# Design review of a nanobody against an Acinetobacter DUF551 domain-containing protein

Target sequence: MKNTTRTEFLKLMNDNFGYPTDSWKRLKDGDVLPLNAQVMTIGKDDDGYFYHLCYDTFNGVNVFLKNMGVTHWHIVINR

Starting nanobody, numbered sequentially along the chain: QVQLQESGGGLVQAGGSLRLSCAASERKPDIKYRGWFRQGPGKEREFAAAIRRKKGTEYYADSVKGRFTISRDNDKNTVYLQMNSLKPDDTAVYYCAAVVRRKDGQPRFKFYEYYWGQGTQVTVSS

Predicted structure:
């Protein structure tokens, strides 16, 4: 069953990993992904909401992430 | 863990062509995307090309569009990068990449992991 709402997804990201629901940075709002950083990304595709860990950011990764449906990112918290 | 093995790098004259290959070691990984990134001397690593495994949609950086072609052989779990009209600025270590869908105990969400190969050197002489 694929009925998870955006609100439920963000709550689970907070509950499981500690990312406050209002802390995510939008990929298109002038936020520049820091280079050589570890980031968590979130988004939605035809399979539903997703997240992934990007262990090493680099120039141009934002183009790839956007094409995958990534909408927001955050510096990794749970180290 | 997915392991990626690049091959096909080497030295080529400007204007020449080279074909890179990258095989994935995991038997039947749930791969969403395959791709190539590169890092030239004194430069940051940058995106070059990617392909969506299922639909076959291709993505290219502006710097390589029209000269590089990505393709895949899903039966061999291998991705290729055909590089034509090579320029000295294409000199770089080329890294194969895969985006793999994983399970993480959260069945309502999709977890993806990025994997990179060790890189293969491409040197374009003038």
């Amino acid at each position: 069953m694929k009925n998870t709402t955006r609100t439920e997804f963000l709550k689970l990201m907070n509950d499981n990993f500690g990312y406050p629901t209002d802390s995510w940075k939008r990929l298109k709002d002038g936020d520049v992904l820091p280079l050589n950083a570890q980031v968590m990304t979130i988004g939605k595709d035809d399979d539903g909401y997703f997240y992934h860990l990007c262990y090493d950011t680099f120039n141009g990764v934002n183009v790839f992430l956007k094409n995958m449906g990534v909408t927001h990112w955050h510096i990794v918290i749970n180290r | 863990q997915v392991q990626l093995q690049e091959s096909g790098g080497g030295l080529v004259q400007a204007g020449g062509s080279l074909r890179l290959s990258c095989a994935a070691s995991e038997r039947k990984p749930d791969i969403k995307y395959r791709g190539w990134f590169r890092q030239g001397p004194g430069k940051e690593r940058e995106f070059a090309a990617a392909i969506r495994r299922k639909k076959g949609t291709e993505y290219y950086a502006d710097s390589v569009k029209g000269r590089f072609t990505i393709s895949r052989d899903n039966d061999k779990n291998t991705v290729y990068l055909q590089m034509n009209s090579l320029k000295p600025d294409d000199t770089a270590v080329y890294y194969c990449a895969a985006v793999v869908r994983r399970k993480d105990g959260q069945p309502r969400f999709k977890f993806y992991e990025y994997y990179w190969g060790q890189g293969t050197q491409v040197t374009v002489s003038s």

All structures and binding outcomes here were computed, and none was measured.

Round 1. With F111T, Y112H and Y114H in the nanobody's CDR3, predicted affinity was lower than for the starting design, the first baseline. F111 had rested on target Y51, while Y112 lay against target F50 and H52, hydrogen-bonded to target D45 and paired its backbone with target Y51. Y114 had covered target H52, F64, L65 and M68. The mutant could not be placed reliably, so no single mutation could be blamed, and all three were dropped.

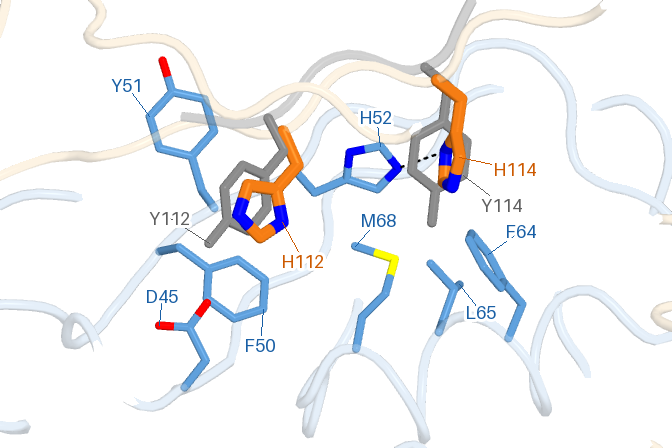
Y112H and Y114H near target D45, F50, H52 and F64, with old side chains in gray, new ones in orange and target residues in blue. Throughout, dashed lines are the polar contacts of just the one model drawn; the text counts only contacts that most of the models share.

Round 2. K110V, in CDR3, left predicted affinity about the same. Valine removed a positive charge near target K2 and still touched target D47 and F50. It kept the backbone hydrogen bond to target Y51 but lost the one to Y49. The lysine's charge appeared dispensable, and the baseline stood.

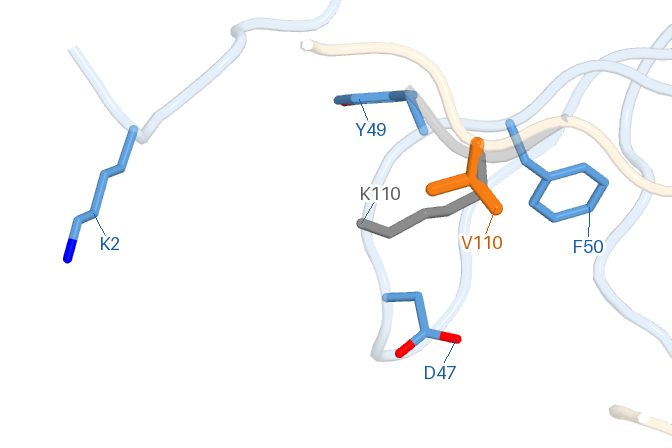
K110V with target K2, D47, Y49 and F50.

Round 3. F111L and Y112H together made no clear difference to predicted binding. Leucine took over the contact with target Y51. Histidine lost the hydrogen bond to target D45 but kept the backbone pairing and the contacts with target F50 and H52, while binder K110 slipped off target D47. Neither mutation was kept, but their tolerance suggested that Y112H alone had not caused the first round's result.

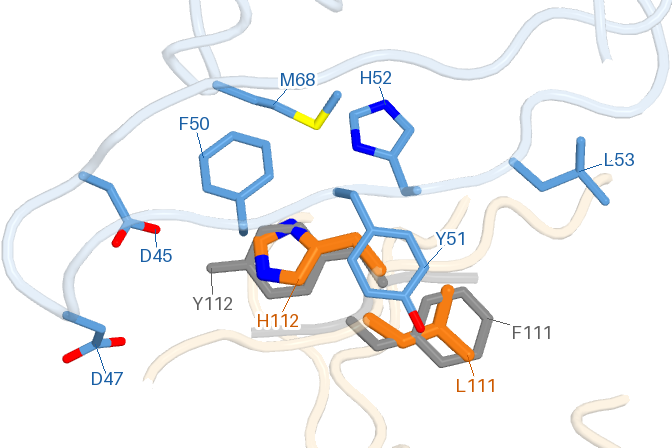
F111L and Y112H with target D45, F50, Y51 and H52.

Round 4. K32E in CDR1 and Y59R in CDR2 were, as a pair, neutral in the model. Glutamate gave up the lysine's salt bridges to target D45, D46 and D47, and arginine touched target N67 as tyrosine had. Binder R52 also lost its bridge to target D46, but binder K110 formed bridges to D45 and D47, which may have compensated. The baseline was unchanged.

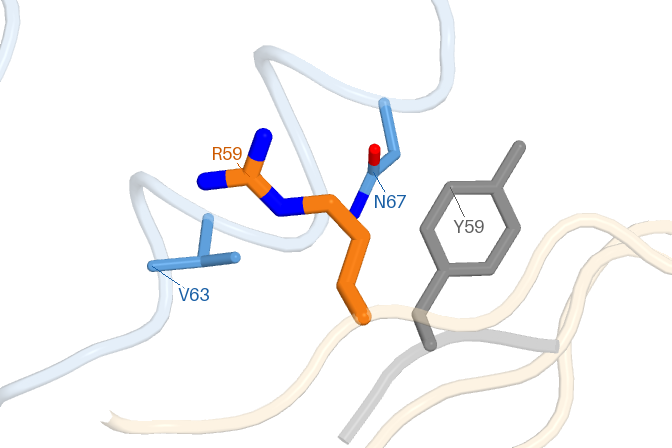
Y59R with target V63 and N67.

Round 5. F111K alone, in CDR3, gave a predicted gain. Both side chains lay against target Y51, so the contacts did not explain the difference. Lysine can rest its hydrocarbon stem on an aromatic ring while its charge stays in water, which may have suited this spot. F111K entered the baseline.

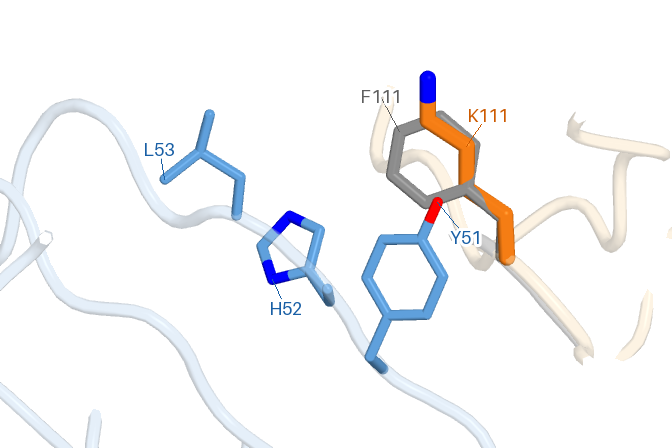
F111K with target Y51, H52 and L53.

Round 6. With K110R, predicted affinity held roughly steady. Lysine had touched target F50 and hydrogen-bonded to the backbones of target D47 and Y51. Arginine retained these contacts, adding a salt bridge to target D45 and a hydrogen bond to the backbone of G48. The richer network brought no clear benefit by itself, and the mutation was set aside.

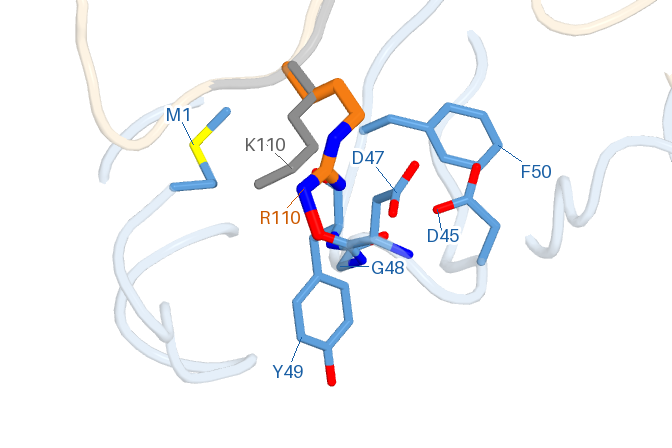
K110R with target D45, D47, G48 and F50.

Round 7. F109V, K110R and Y114I, all in CDR3, made the nanobody more likely to bind, by the model. Valine stayed on target F9, L12 and Y51 but no longer reached F17. Arginine again bridged to target D45 and bonded to the backbone of the adjoining loop. Isoleucine kept target H52 and F64 and exchanged L65 for M68. Since K110R alone had been neutral, the smaller, branched side chains may have fitted their hydrophobic patches better, although the credit could not be divided. All three were carried forward.

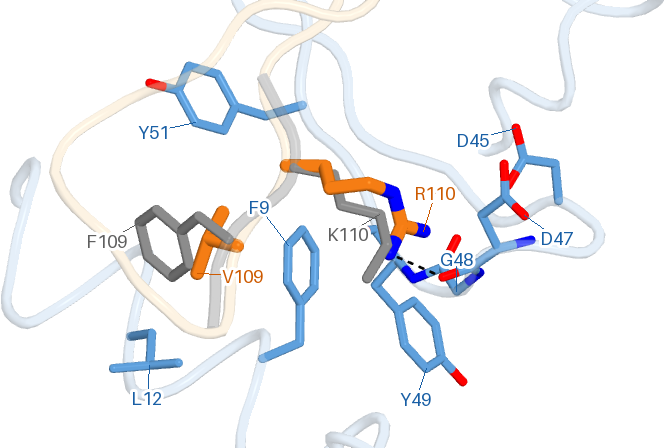
F109V and K110R with target F9, L12, D45, D47 and Y51.

Round 8. Y112L had little effect on predicted affinity. Leucine lost the hydrogen bond to target D45, stayed against F50 and picked up M68. Its backbone still bonded to target Y51 and H52, suggesting that the main chain mattered more here than the tyrosine hydroxyl. The baseline kept Y112.

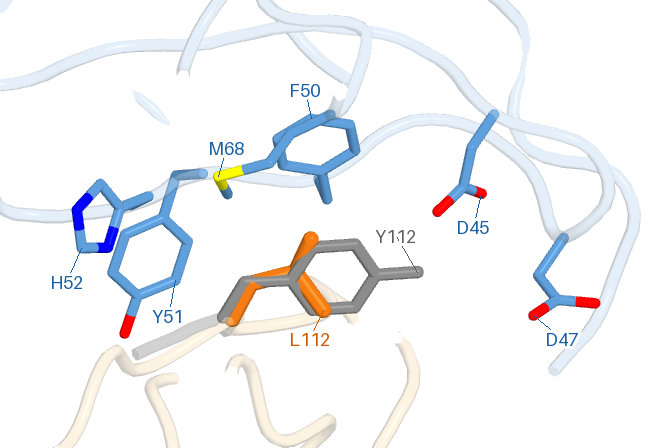
Y112L with target D45, F50, Y51 and M68.

Round 9. Y33R in CDR1 and Y112R in CDR3 produced neither a predicted gain nor a loss. R33 touched target M68 as tyrosine had. R112 preserved the backbone bonds and formed salt bridges to target D45 and D47, while binder K55 lost its bridge to target D46. More positive charge near this acidic loop seemed only to redistribute the pairing, and neither mutation was adopted.

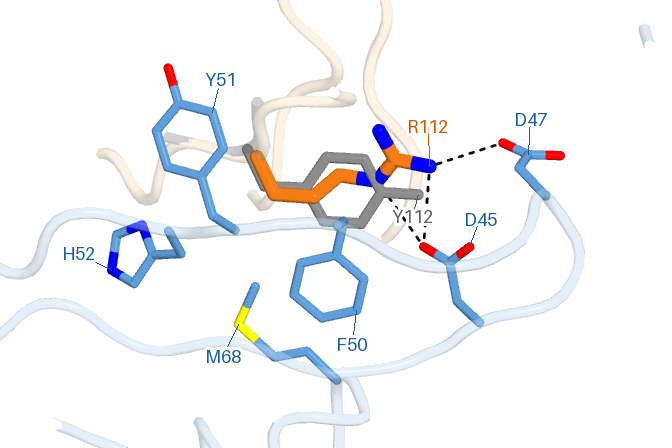
Y112R with target D45, D47, F50 and M68.

Round 10. For K32R with Y112H, the model expected binding much like the baseline's. Arginine preserved the CDR1 salt bridge to target D47. Histidine lost the bonds to target D45 and H52 but held the contact with F50 and the backbone pairing with Y51, which appeared sufficient. Both were left out.

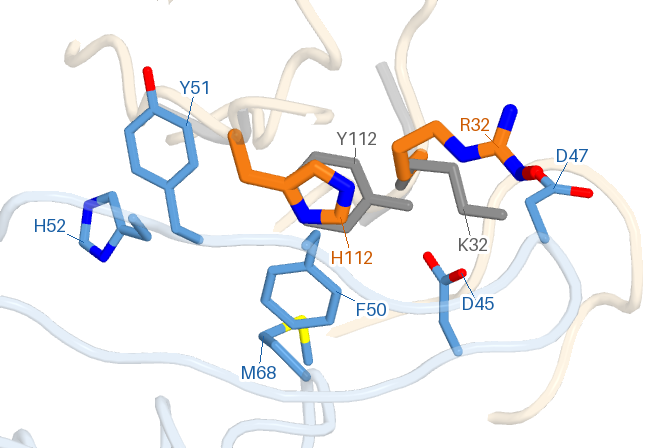
K32R and Y112H with target D45, D47, F50 and Y51.

Round 11. I114L, in CDR3, left predicted affinity essentially level. Isoleucine had touched target H52, F64 and M68, whereas leucine touched only F64, and binder V109 lost target F9. The model thus tolerated a differently branched side chain that still covered F64. I114 remained.

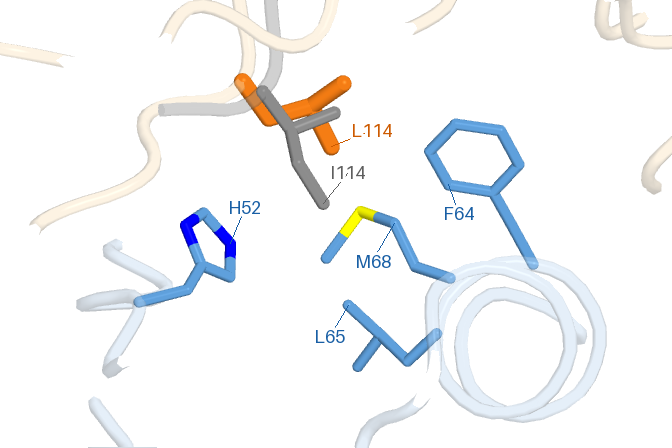
I114L with target H52, F64, L65 and M68.

Round 12. Combining K32R, R101K and Y112L did not move the prediction appreciably. R32 kept the bridge to target D47, and L112 again traded target D45 for M68 with its backbone bonds intact. In CDR3, R101 had only grazed target D47, and lysine made no lasting contact, so little seemed to be at stake there. The baseline stood.

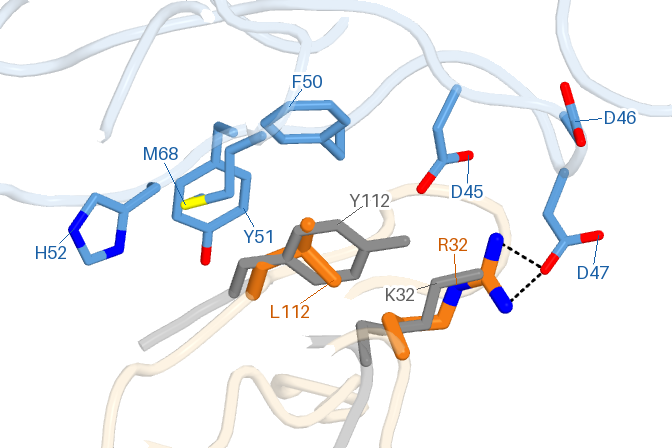
K32R and Y112L with target D45, D47, F50 and M68.

Round 13. V109W and K111W brought a large predicted loss. V109 had sat against target F9, L12 and Y51, with K111 also on Y51, but the mutant had no dependable binding pose. Two bulky indoles may have crowded this surface and disturbed the neighboring backbone pairing. Their separate effects were unknown, and both were discarded.

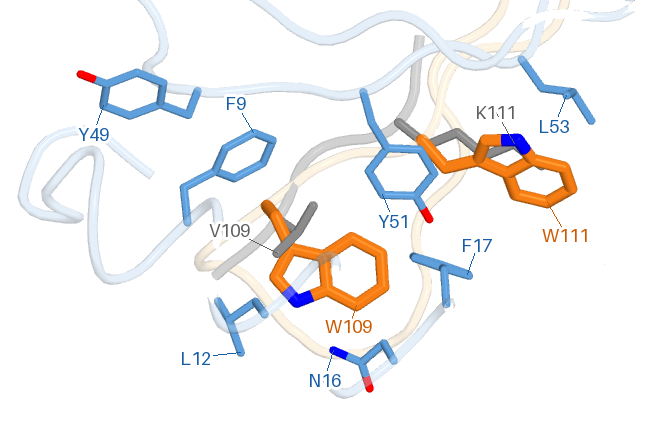
V109W and K111W with target F9, L12, F17 and Y51.

Round 14. R52K in CDR2 with Y112F in CDR3 was expected neither to help nor to hurt. Lysine did not maintain the arginine's salt bridge to target D46. Phenylalanine, lacking a hydroxyl, lost the bond to target D45 but retained F50 and the backbone pairing with Y51. These side-chain bonds to the acidic loop looked expendable, and the baseline was retained.

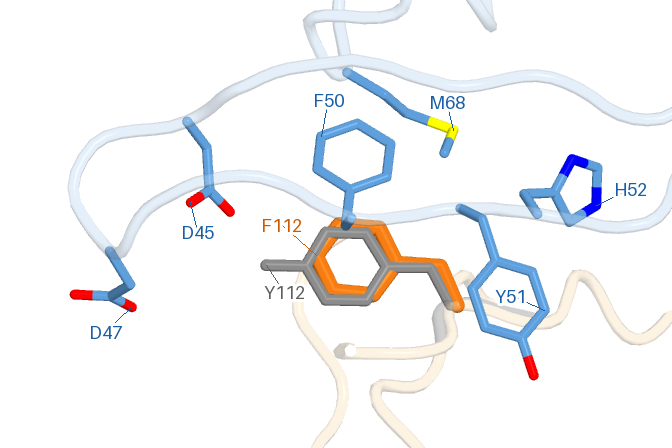
Y112F with target D45, F50, Y51 and H52.

Round 15. Predicted affinity was about unchanged by K32M. Methionine merely brushed target D47, where lysine had formed a salt bridge, and binder K54 in CDR2 took up that bridge. As in round 4, another basic residue appeared able to stand in. K32 stayed.

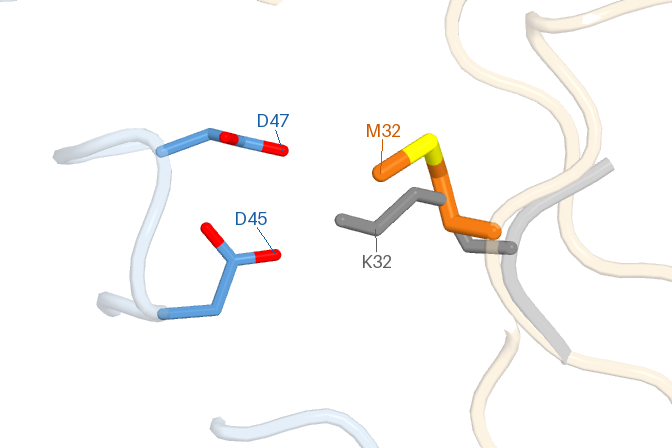
K32M with target D45 and D47.

Round 16. R108Y and K111F, both in CDR3, were expected to hurt binding. Arginine had touched target M1 and L12, whereas tyrosine lay along M1, K2 and T4 and made a backbone hydrogen bond to T4. F111 remained on target Y51, but binder Y112 lost its backbone bond to target H52 and its packing against D45. Undoing the gain of round 5 was a plausible cause, though R108Y may have contributed. Neither was kept.

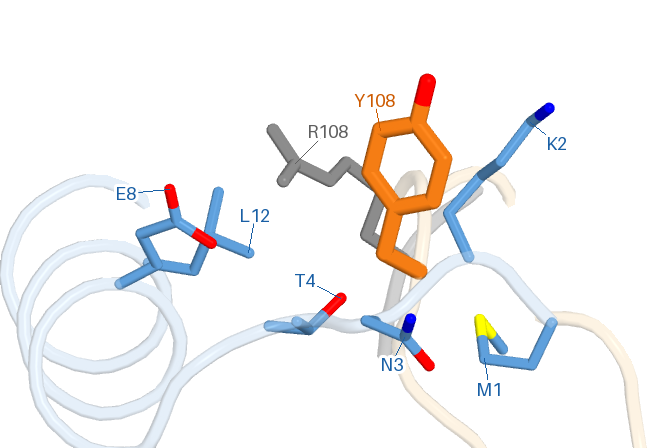
R108Y with target M1, K2, T4 and L12.

Round 17. With R34M in CDR1 and R108G in CDR3, predicted affinity was higher. Neither residue at position 34 made steady contact with the target. Glycine gave up the contacts with target M1 and L12 and formed a backbone hydrogen bond to T4. Tyrosine had made that bond too, so the bond alone was a doubtful explanation. Glycine's flexibility or an indirect effect of M34 may have mattered, and both joined the baseline.

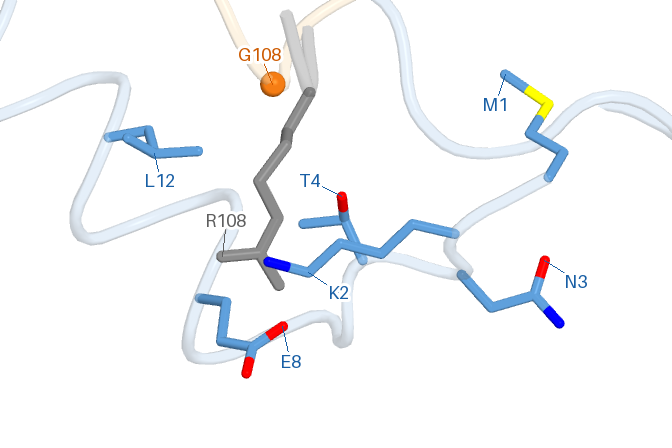
R108G with target M1, T4, E8 and L12.

Round 18. P29L, in CDR1, was expected to help. Neither proline nor leucine held a contact with the target, although binder R110 regained a hydrogen bond to the backbone of target G48. Releasing proline's backbone constraint might have let the loops settle differently, but the contacts offered no direct explanation. The mutation was carried forward.

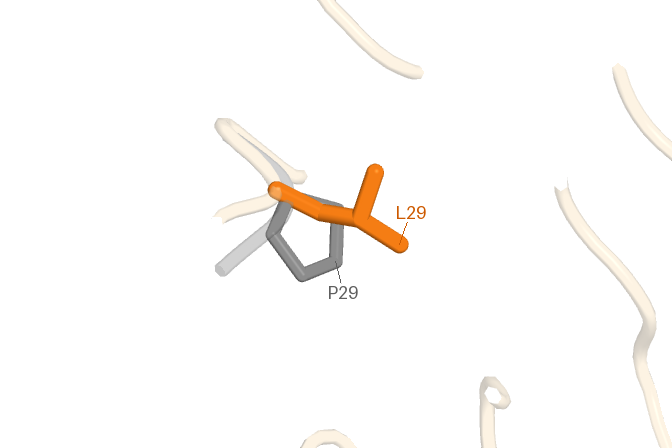
P29L, with no target residue close enough to be drawn.

Round 19. V100I and P107I, in CDR3, left the nanobody less likely to bind, by the model. Position 100 made no steady target contact either way. Proline had skimmed target L12 and N16, while I107 pressed against N16 and F17, which binder Q106 ceased to touch. Binder D104 gained a hydrogen bond to target Y51 and R101 a salt bridge to target D47, but framework F37 lost target V61. The loop may have shifted unfavorably despite its new contacts, and both mutations were dropped.

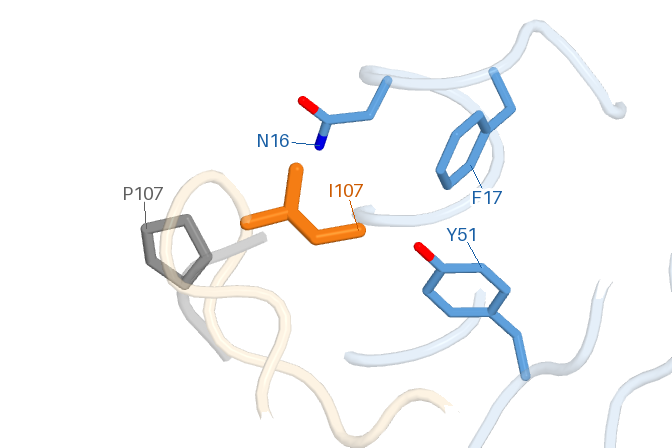
P107I with target N16, F17 and Y51.

The best design was the baseline from round 18, carrying P29L, R34M, R108G, F109V, K110R, F111K and Y114I. Its predicted affinity was far higher than the starting design's, with moderate confidence in the modelled interface.

Final sequence: QVQLQESGGGLVQAGGSLRLSCAASERKLDIKYMGWFRQGPGKEREFAAAIRRKKGTEYYADSVKGRFTISRDNDKNTVYLQMNSLKPDDTAVYYCAAVVRRKDGQPGVRKYEIYWGQGTQVTVSS

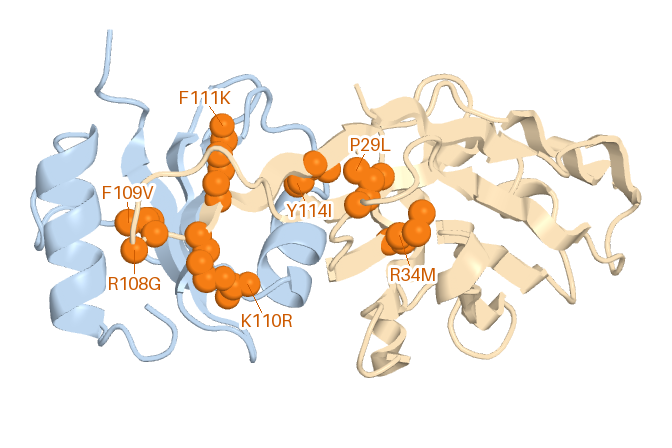
The final complex, with the target in pale blue, the nanobody in pale orange and side chains that differ from the start as orange spheres.

The predictions favored a CDR3 whose backbone paired with the target's strand at Y51, through binder positions 110 and 112. The side chains there were permissive, and every placed variant kept touching target F50. Lysine was preferred to phenylalanine at 111, against target Y51. Modest aliphatic residues suited 109, on target F9 and L12, and 114, on target H52 and F64, although valine and isoleucine arrived together. Glycine at 108 with methionine at 34, and leucine at 29, were also favored, for uncertain reasons.

Target F58, V61, V63, F64 and M68 formed a hydrophobic surface covered by binder Y33, F37, R45, F47, A50, A97, V99 and W116, most of which were never varied. The target's acidic D45–D47 loop drew basic residues such as binder K32, K55 and R110, but individual salt bridges seemed replaceable and extra ones brought no clear predicted gain. The model disfavored tryptophans at both 109 and 111, a return to phenylalanine at 111 alongside R108Y, the V100I and P107I pair, and replacing the aromatics at 111, 112 and 114 with smaller polar residues all at once.